Substitutions in a nanobody against Weissella carbonic anhydrase

The surface that this nanobody covered on Weissella carbonic anhydrase was a stretch of beta strands and the loops beside them, where hydrophobic side chains lay among polar ones. All structures and outcomes described here were computed, and none was measured in an experiment.

Target sequence: MQHLNYDQQENWDFITGTHQSPIALNHQKAIADDNLSTIALDYDPTVTYVRDTGASIEFGLTGHATLNHRKFTVQQAHLHTPSEHVIDGVQATAELHFVHLAADGQMAVVAVPVMLGNTNAAFHTIFDNIGTQRALPIALSDLLPEERTYLHYLGSLTTPPLTENVEWYVLDHAIQIGQAELDKFHQYYRGNNRKLQPDNDRPIEYFN

Starting nanobody sequence: EVQLVESGGGLVQAGGSLRLSCVASGIIISTEVLAWYRQPPGNERDWVATIVLDFTVYADSVKGRFTVSRDNAKNTLYLQMNSLEPEDTATYYCWDKKRKIWGQGTLVTVSS

Residues are numbered sequentially along each chain, not by an antibody scheme. At the start, the binder's CDR2 made most of the contacts: T50 hydrogen bonded to the backbone of target A103, V52 lay against L101, G105 and M107, and L53 touched P161. Binder F55 rested on target Q75, V99 and M107, the backbone of T56 bonded to Q75, and V57 met T73 and L101. Framework W47 leaned on target A103, while K97 in CDR3 held target D104 through a salt bridge and a hydrogen bond to its backbone. Each mutant was made from, and compared with, the best design so far, called the baseline.

1. Mutant T50P was predicted to bind far more weakly. Binder T50 had hydrogen bonded to the backbone of target A103, and proline has no hydroxyl to do the same. The mutant could not be placed reliably on the target, so what proline did in this sequence remained unknown. The starting design stayed the baseline.

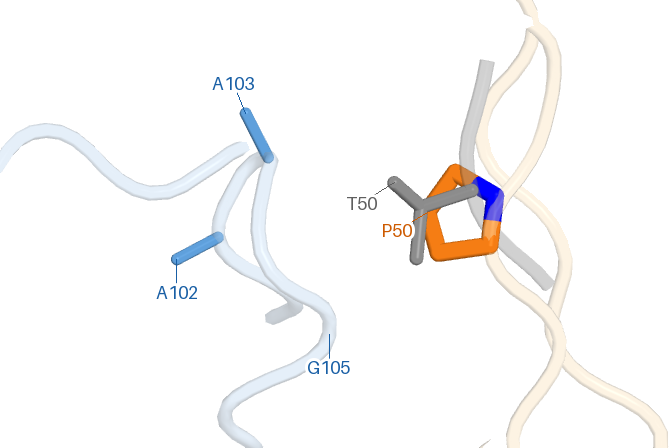
T50P near target A102, A103 and G105, with the old side chain in gray, the new one in orange and target residues in blue. Throughout, dashed lines are the polar contacts of just the one model drawn; a bond that most other predictions lack is treated as absent in the text.

2. The takeaway for T50Y/L53G/K97R was that predicted binding deteriorated sharply. These substitutions put a bulky ring at the contact with target A103, removed the side chain that touched P161, and reshaped the positive charge facing D104. No trustworthy complex emerged, and the blame could not be divided among them. All were dropped.

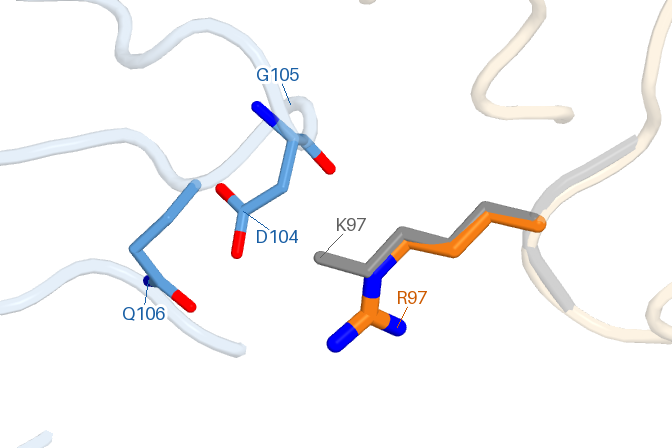
K97R near target D104, G105 and Q106, with the mutant laid onto the baseline's pose.

3. The model estimated that V52F/F55Y diminished binding. Binder F52 kept target L101 and M107 but traded G105 for T163, while Y55 added contact with L101 and a hydrogen bond to Q76. Elsewhere, binder V33 reached target G105, but L53 left P161 and K97 lost its salt bridge. The larger side chains may have shifted the binder at a cost that the new contacts did not repay. The baseline stood.

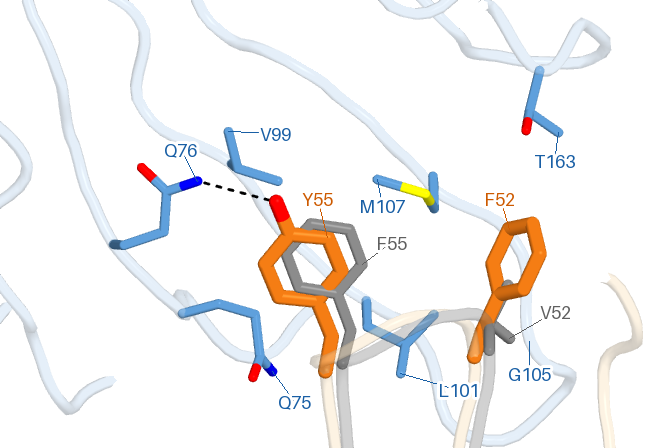
F55Y and V52F among target Q75, Q76, V99, L101, M107 and T163.

4. When F55L/T56S was introduced, predicted binding improved. Binder L55 stayed on target Q75 and M107 but no longer reached V99. S56 kept the bond to Q75, which ran through the binder's backbone and so did not require threonine. The K97 salt bridge was lost, and the contacts offered no clear reason for the gain, although smaller side chains may have fitted the strands more easily. This mutant became the baseline.

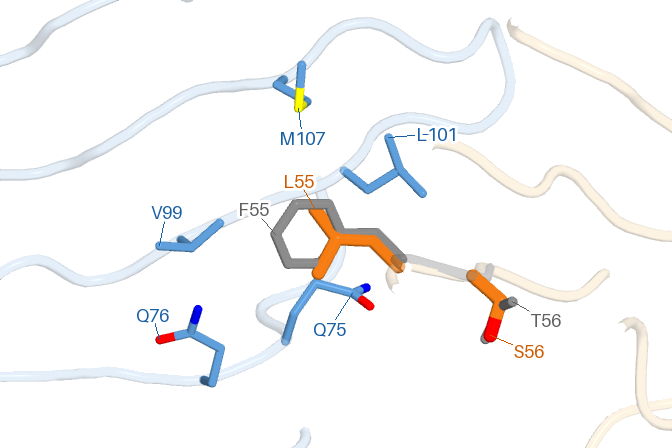
F55L and T56S near target Q75, V99, L101 and M107.

5. The computed effect of I29S on binding was positive. Neither isoleucine nor serine at this CDR1 position made lasting contact with the target. Nearby, however, binder T31 now touched target P161, and V33 took over G105 from V52. The small polar residue probably acted indirectly, by letting CDR1 settle differently. I29S was carried forward.

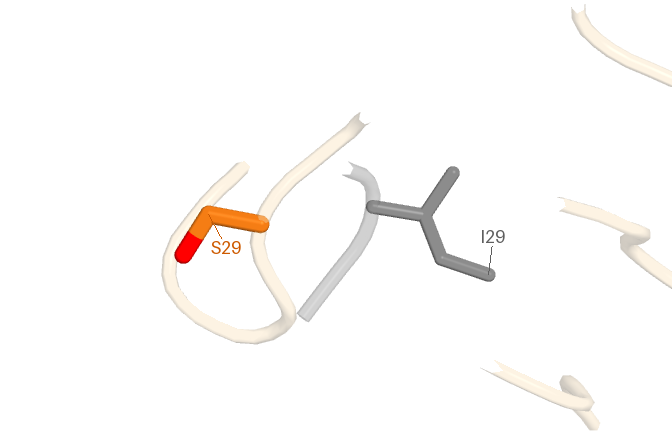
I29S, with no target residue close enough to be drawn.

6. Mutant T31I/L55A/K97Y came out as likely to bind much more loosely than the baseline, and it had no dependable bound position. Alanine offered less surface to target Q75 and M107 than leucine had, tyrosine removed the positive charge near D104, and isoleucine removed a hydroxyl beside P161. Any of these could have mattered, and none was kept.

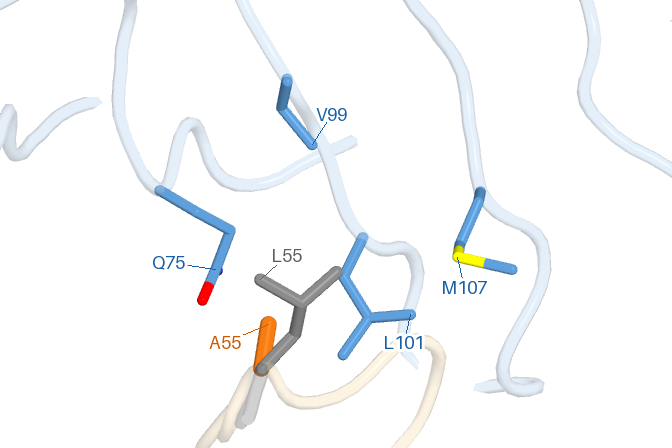
L55A near target Q75, V99, L101 and M107, with the mutant laid onto the baseline's pose.

7. Mutant L53F showed greatly diminished binding in the prediction. Binder L53 had touched only target P161, whereas the ring also reached L157 and M107. At the same time, binder L55 lost its hold on M107. The phenylalanine seemed to compete with that neighbour, a reminder that a residue can gain hydrophobic contacts while the interface suffers. L53 was retained.

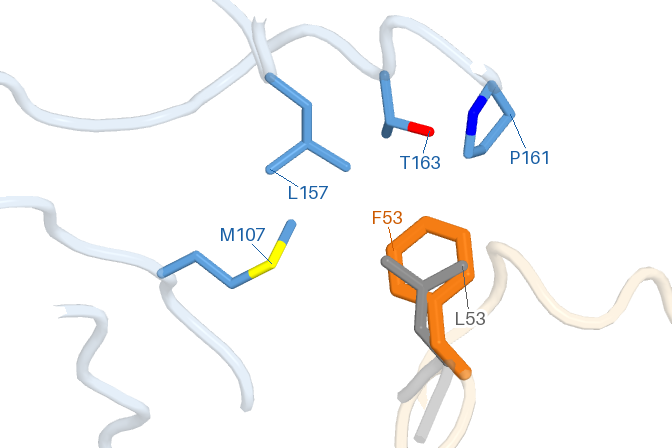
L53F beside target M107, L157, P161 and T163.

8. For L55R, the takeaway was a steep fall in predicted binding. Leucine had rested on target Q75 and M107, but arginine touched only V99, and the backbone bond from binder S56 to Q75 disappeared. A long, charged side chain apparently suited this largely hydrophobic patch poorly and unsettled the adjacent backbone. L55 stayed.

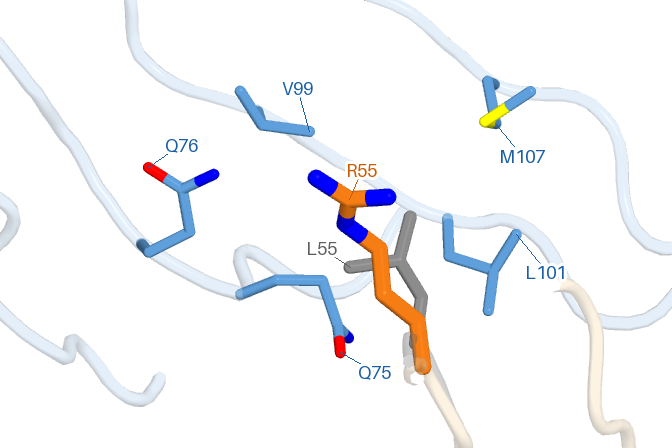
L55R near target Q75, V99, L101 and M107.

9. The model estimated that T31E/T50P/V57A boosted binding. Binder E31 kept target P161 and added packing and a hydrogen bond with T163. P50 gave up the bond to target A103 but nestled against L101, A103 and G105, while A57 still met T73 and L101. Elsewhere, binder L55 regained target V99, W95 touched D104 and the K97 salt bridge returned, though V52 left L101. Proline had fared very badly in mutant 1, so its value evidently depended on the surrounding sequence. All three substitutions entered the baseline.

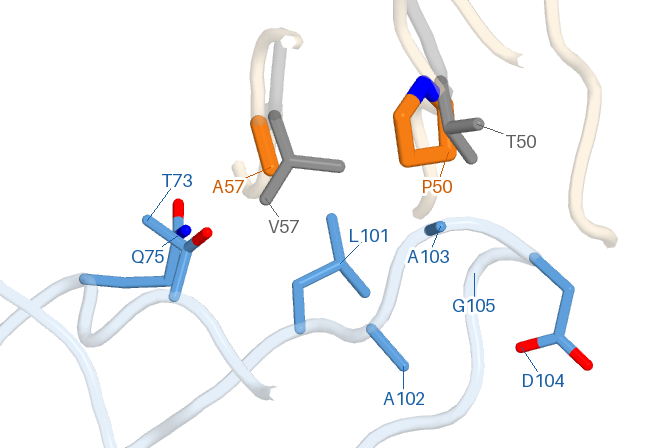
T50P and V57A near target T73, L101, A103 and G105.

10. Introducing E31N/S56T/A57V weakened predicted binding. Binder N31 still touched target T163 but lost the hydrogen bond and the contact with P161. T56 and V57 kept the contacts of the residues they replaced. Binder L55 slipped off target V99, and a salt bridge that the baseline made between framework D60 and target K71 broke. The shorter, uncharged residue at 31 was a plausible cause, but it was not tested alone. The mutant was set aside.

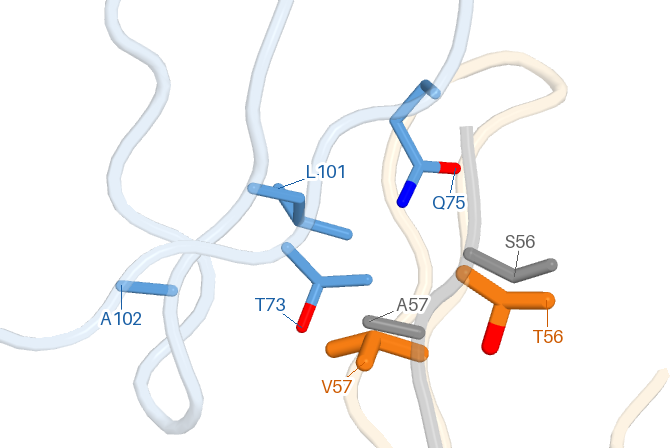
A57V and S56T near target T73, Q75, L101 and A102.

11. The modelled effect of P50T on binding was negative. Threonine restored the hydrogen bond to the backbone of target A103 but gave up proline's packing on L101, A103 and G105. Binder V52 regained target L101, while A57 lost T73 and W95 lost D104. This reversal isolated position 50: in the present baseline, proline's snug fit appeared to be worth more than the bond, the opposite of the preference in the starting sequence. P50 was kept.

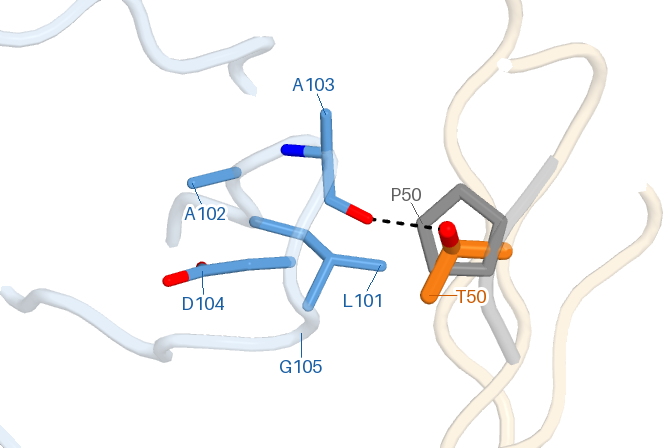
P50T beside target L101, A103, D104 and G105.

12. Mutant A57W was judged likely to be far looser than the baseline, and no credible complex was found. Binder A57 had sat against target T73 and L101, where valine had also fitted. Tryptophan was probably too large for that space, and alanine remained.

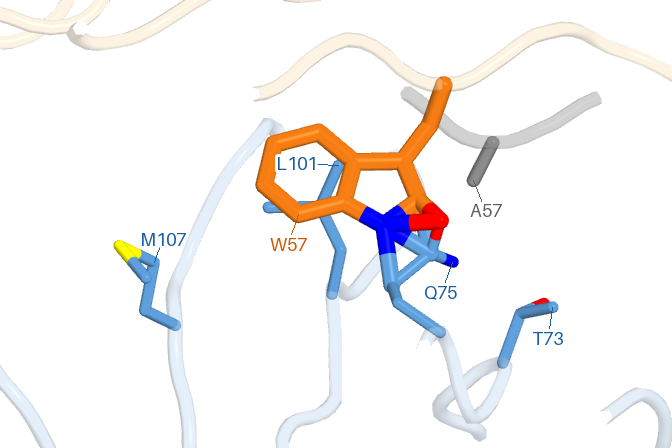
A57W near target T73, Q75, L101 and M107.

13. Mutant E31Y had diminished predicted binding. Tyrosine touched target T163, but glutamate's hydrogen bond to it and contact with P161 were both gone, just as with asparagine in mutant 10. This single substitution suggested that glutamate's reach and hydrogen-bond-accepting tip suited the loop better than a rigid ring did. E31 stayed.

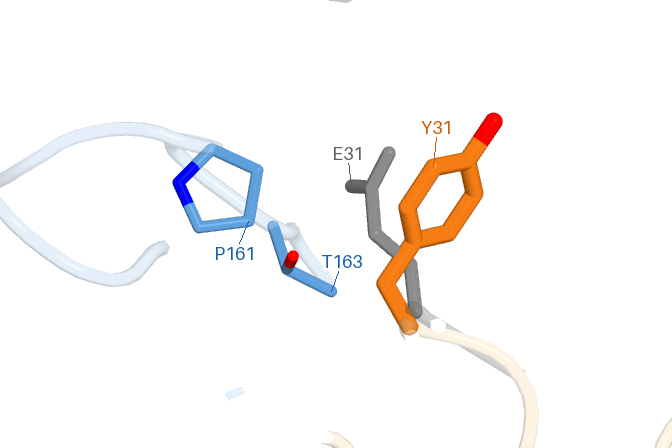
E31Y beside target P161 and T163.

14. The takeaway for V33L/L53F/S56R was a large loss of predicted binding. The substitutions enlarged the binder residues at target G105, P161 and Q75, and the model could not settle on a complex. L53F had been very damaging alone and might have been enough here, so little could be learned about the other two. The baseline was unchanged.

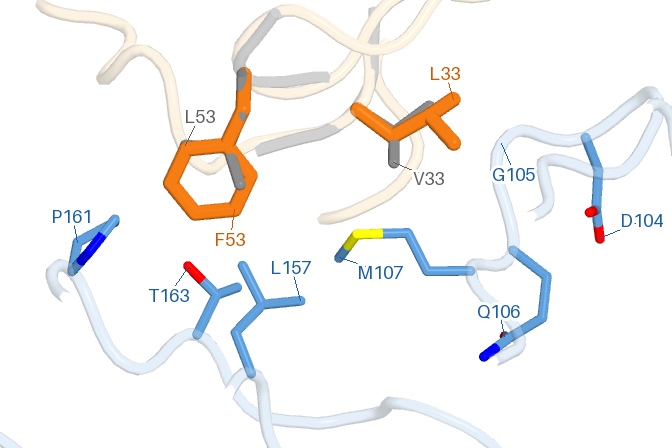
L53F and V33L near target G105, M107, L157 and P161, with the mutant laid onto the baseline's pose.

15. The model estimated that A57T left binding about the same. Threonine kept the contacts with target T73 and L101 and added a hydrogen bond to T73. Meanwhile binder L55 lost target V99, and binder D60 lost its salt bridge to K71, so gains and losses may have cancelled. The baseline kept A57.

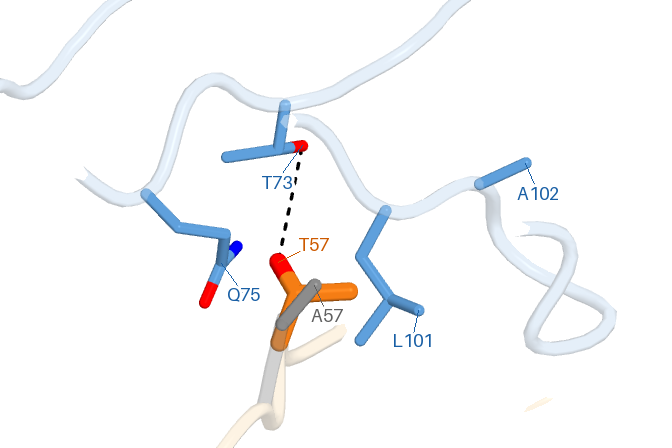
A57T near target T73, Q75, L101 and A102.

16. With V33A/L53R in the binder, predicted binding weakened. A33 still touched target G105, but R53 left P161 for L157. Binder K97 gained contact with target G105 and Q106, while P50 lost G105, L55 lost V99 and A57 lost L101. Packing thus loosened across CDR2, perhaps because arginine was a poor substitute for leucine at P161, although V33A could have contributed. Neither was kept.

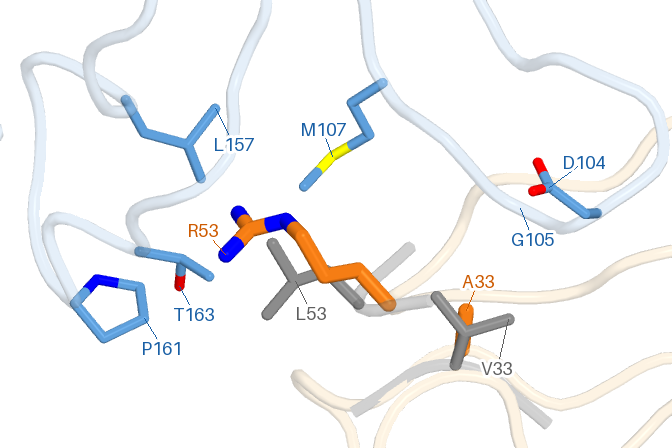
L53R and V33A near target G105, M107, L157 and P161.

The best design overall was mutant 9, which carried I29S/T31E/T50P/F55L/T56S/V57A. It was predicted to bind far better than the starting nanobody, and its interface was modelled with confidence.

Final nanobody sequence: EVQLVESGGGLVQAGGSLRLSCVASGIISSEEVLAWYRQPPGNERDWVAPIVLDLSAYADSVKGRFTVSRDNAKNTLYLQMNSLEPEDTATYYCWDKKRKIWGQGTLVTVSS

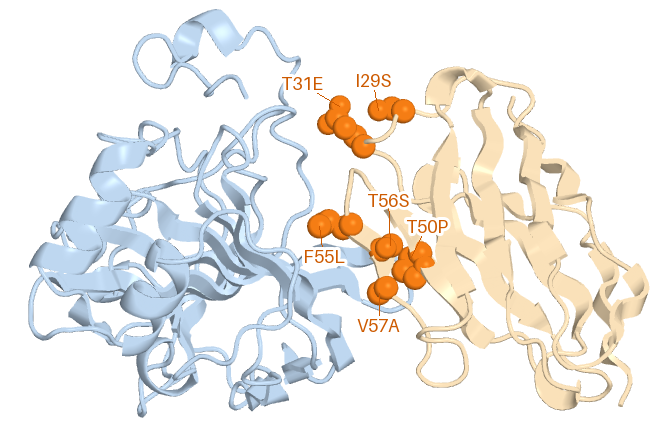
The whole final complex, with the target in pale blue, the binder in pale orange and the side chains that differ from the start as orange spheres.

On this target, the predictions favored modestly sized, mostly hydrophobic CDR2 side chains over the strands: leucine at binder position 55 against Q75, V99 and M107, valine at 52 on M107, and alanine or threonine at 57 against T73 and L101. Position 56 contributed a backbone bond to target Q75. Proline at 50 was preferred against target L101, A103 and G105, but only once the sequence around it had changed.

Around that core, the favored design placed binder L53 and E31 on target P161, with E31 also hydrogen bonding to T163, and had serine at 29, away from the contact surface. Binder V33 and W47 covered target G105 and A103, W95 and the positive K97 met D104, and the negative D60 paired with K71. The predictions argued against aromatic rings at 53 and 57, tyrosine at 31, arginine at 55 and, less certainly, arginine at 53. Bulkier side chains that made new contacts often did so at their neighbours' expense.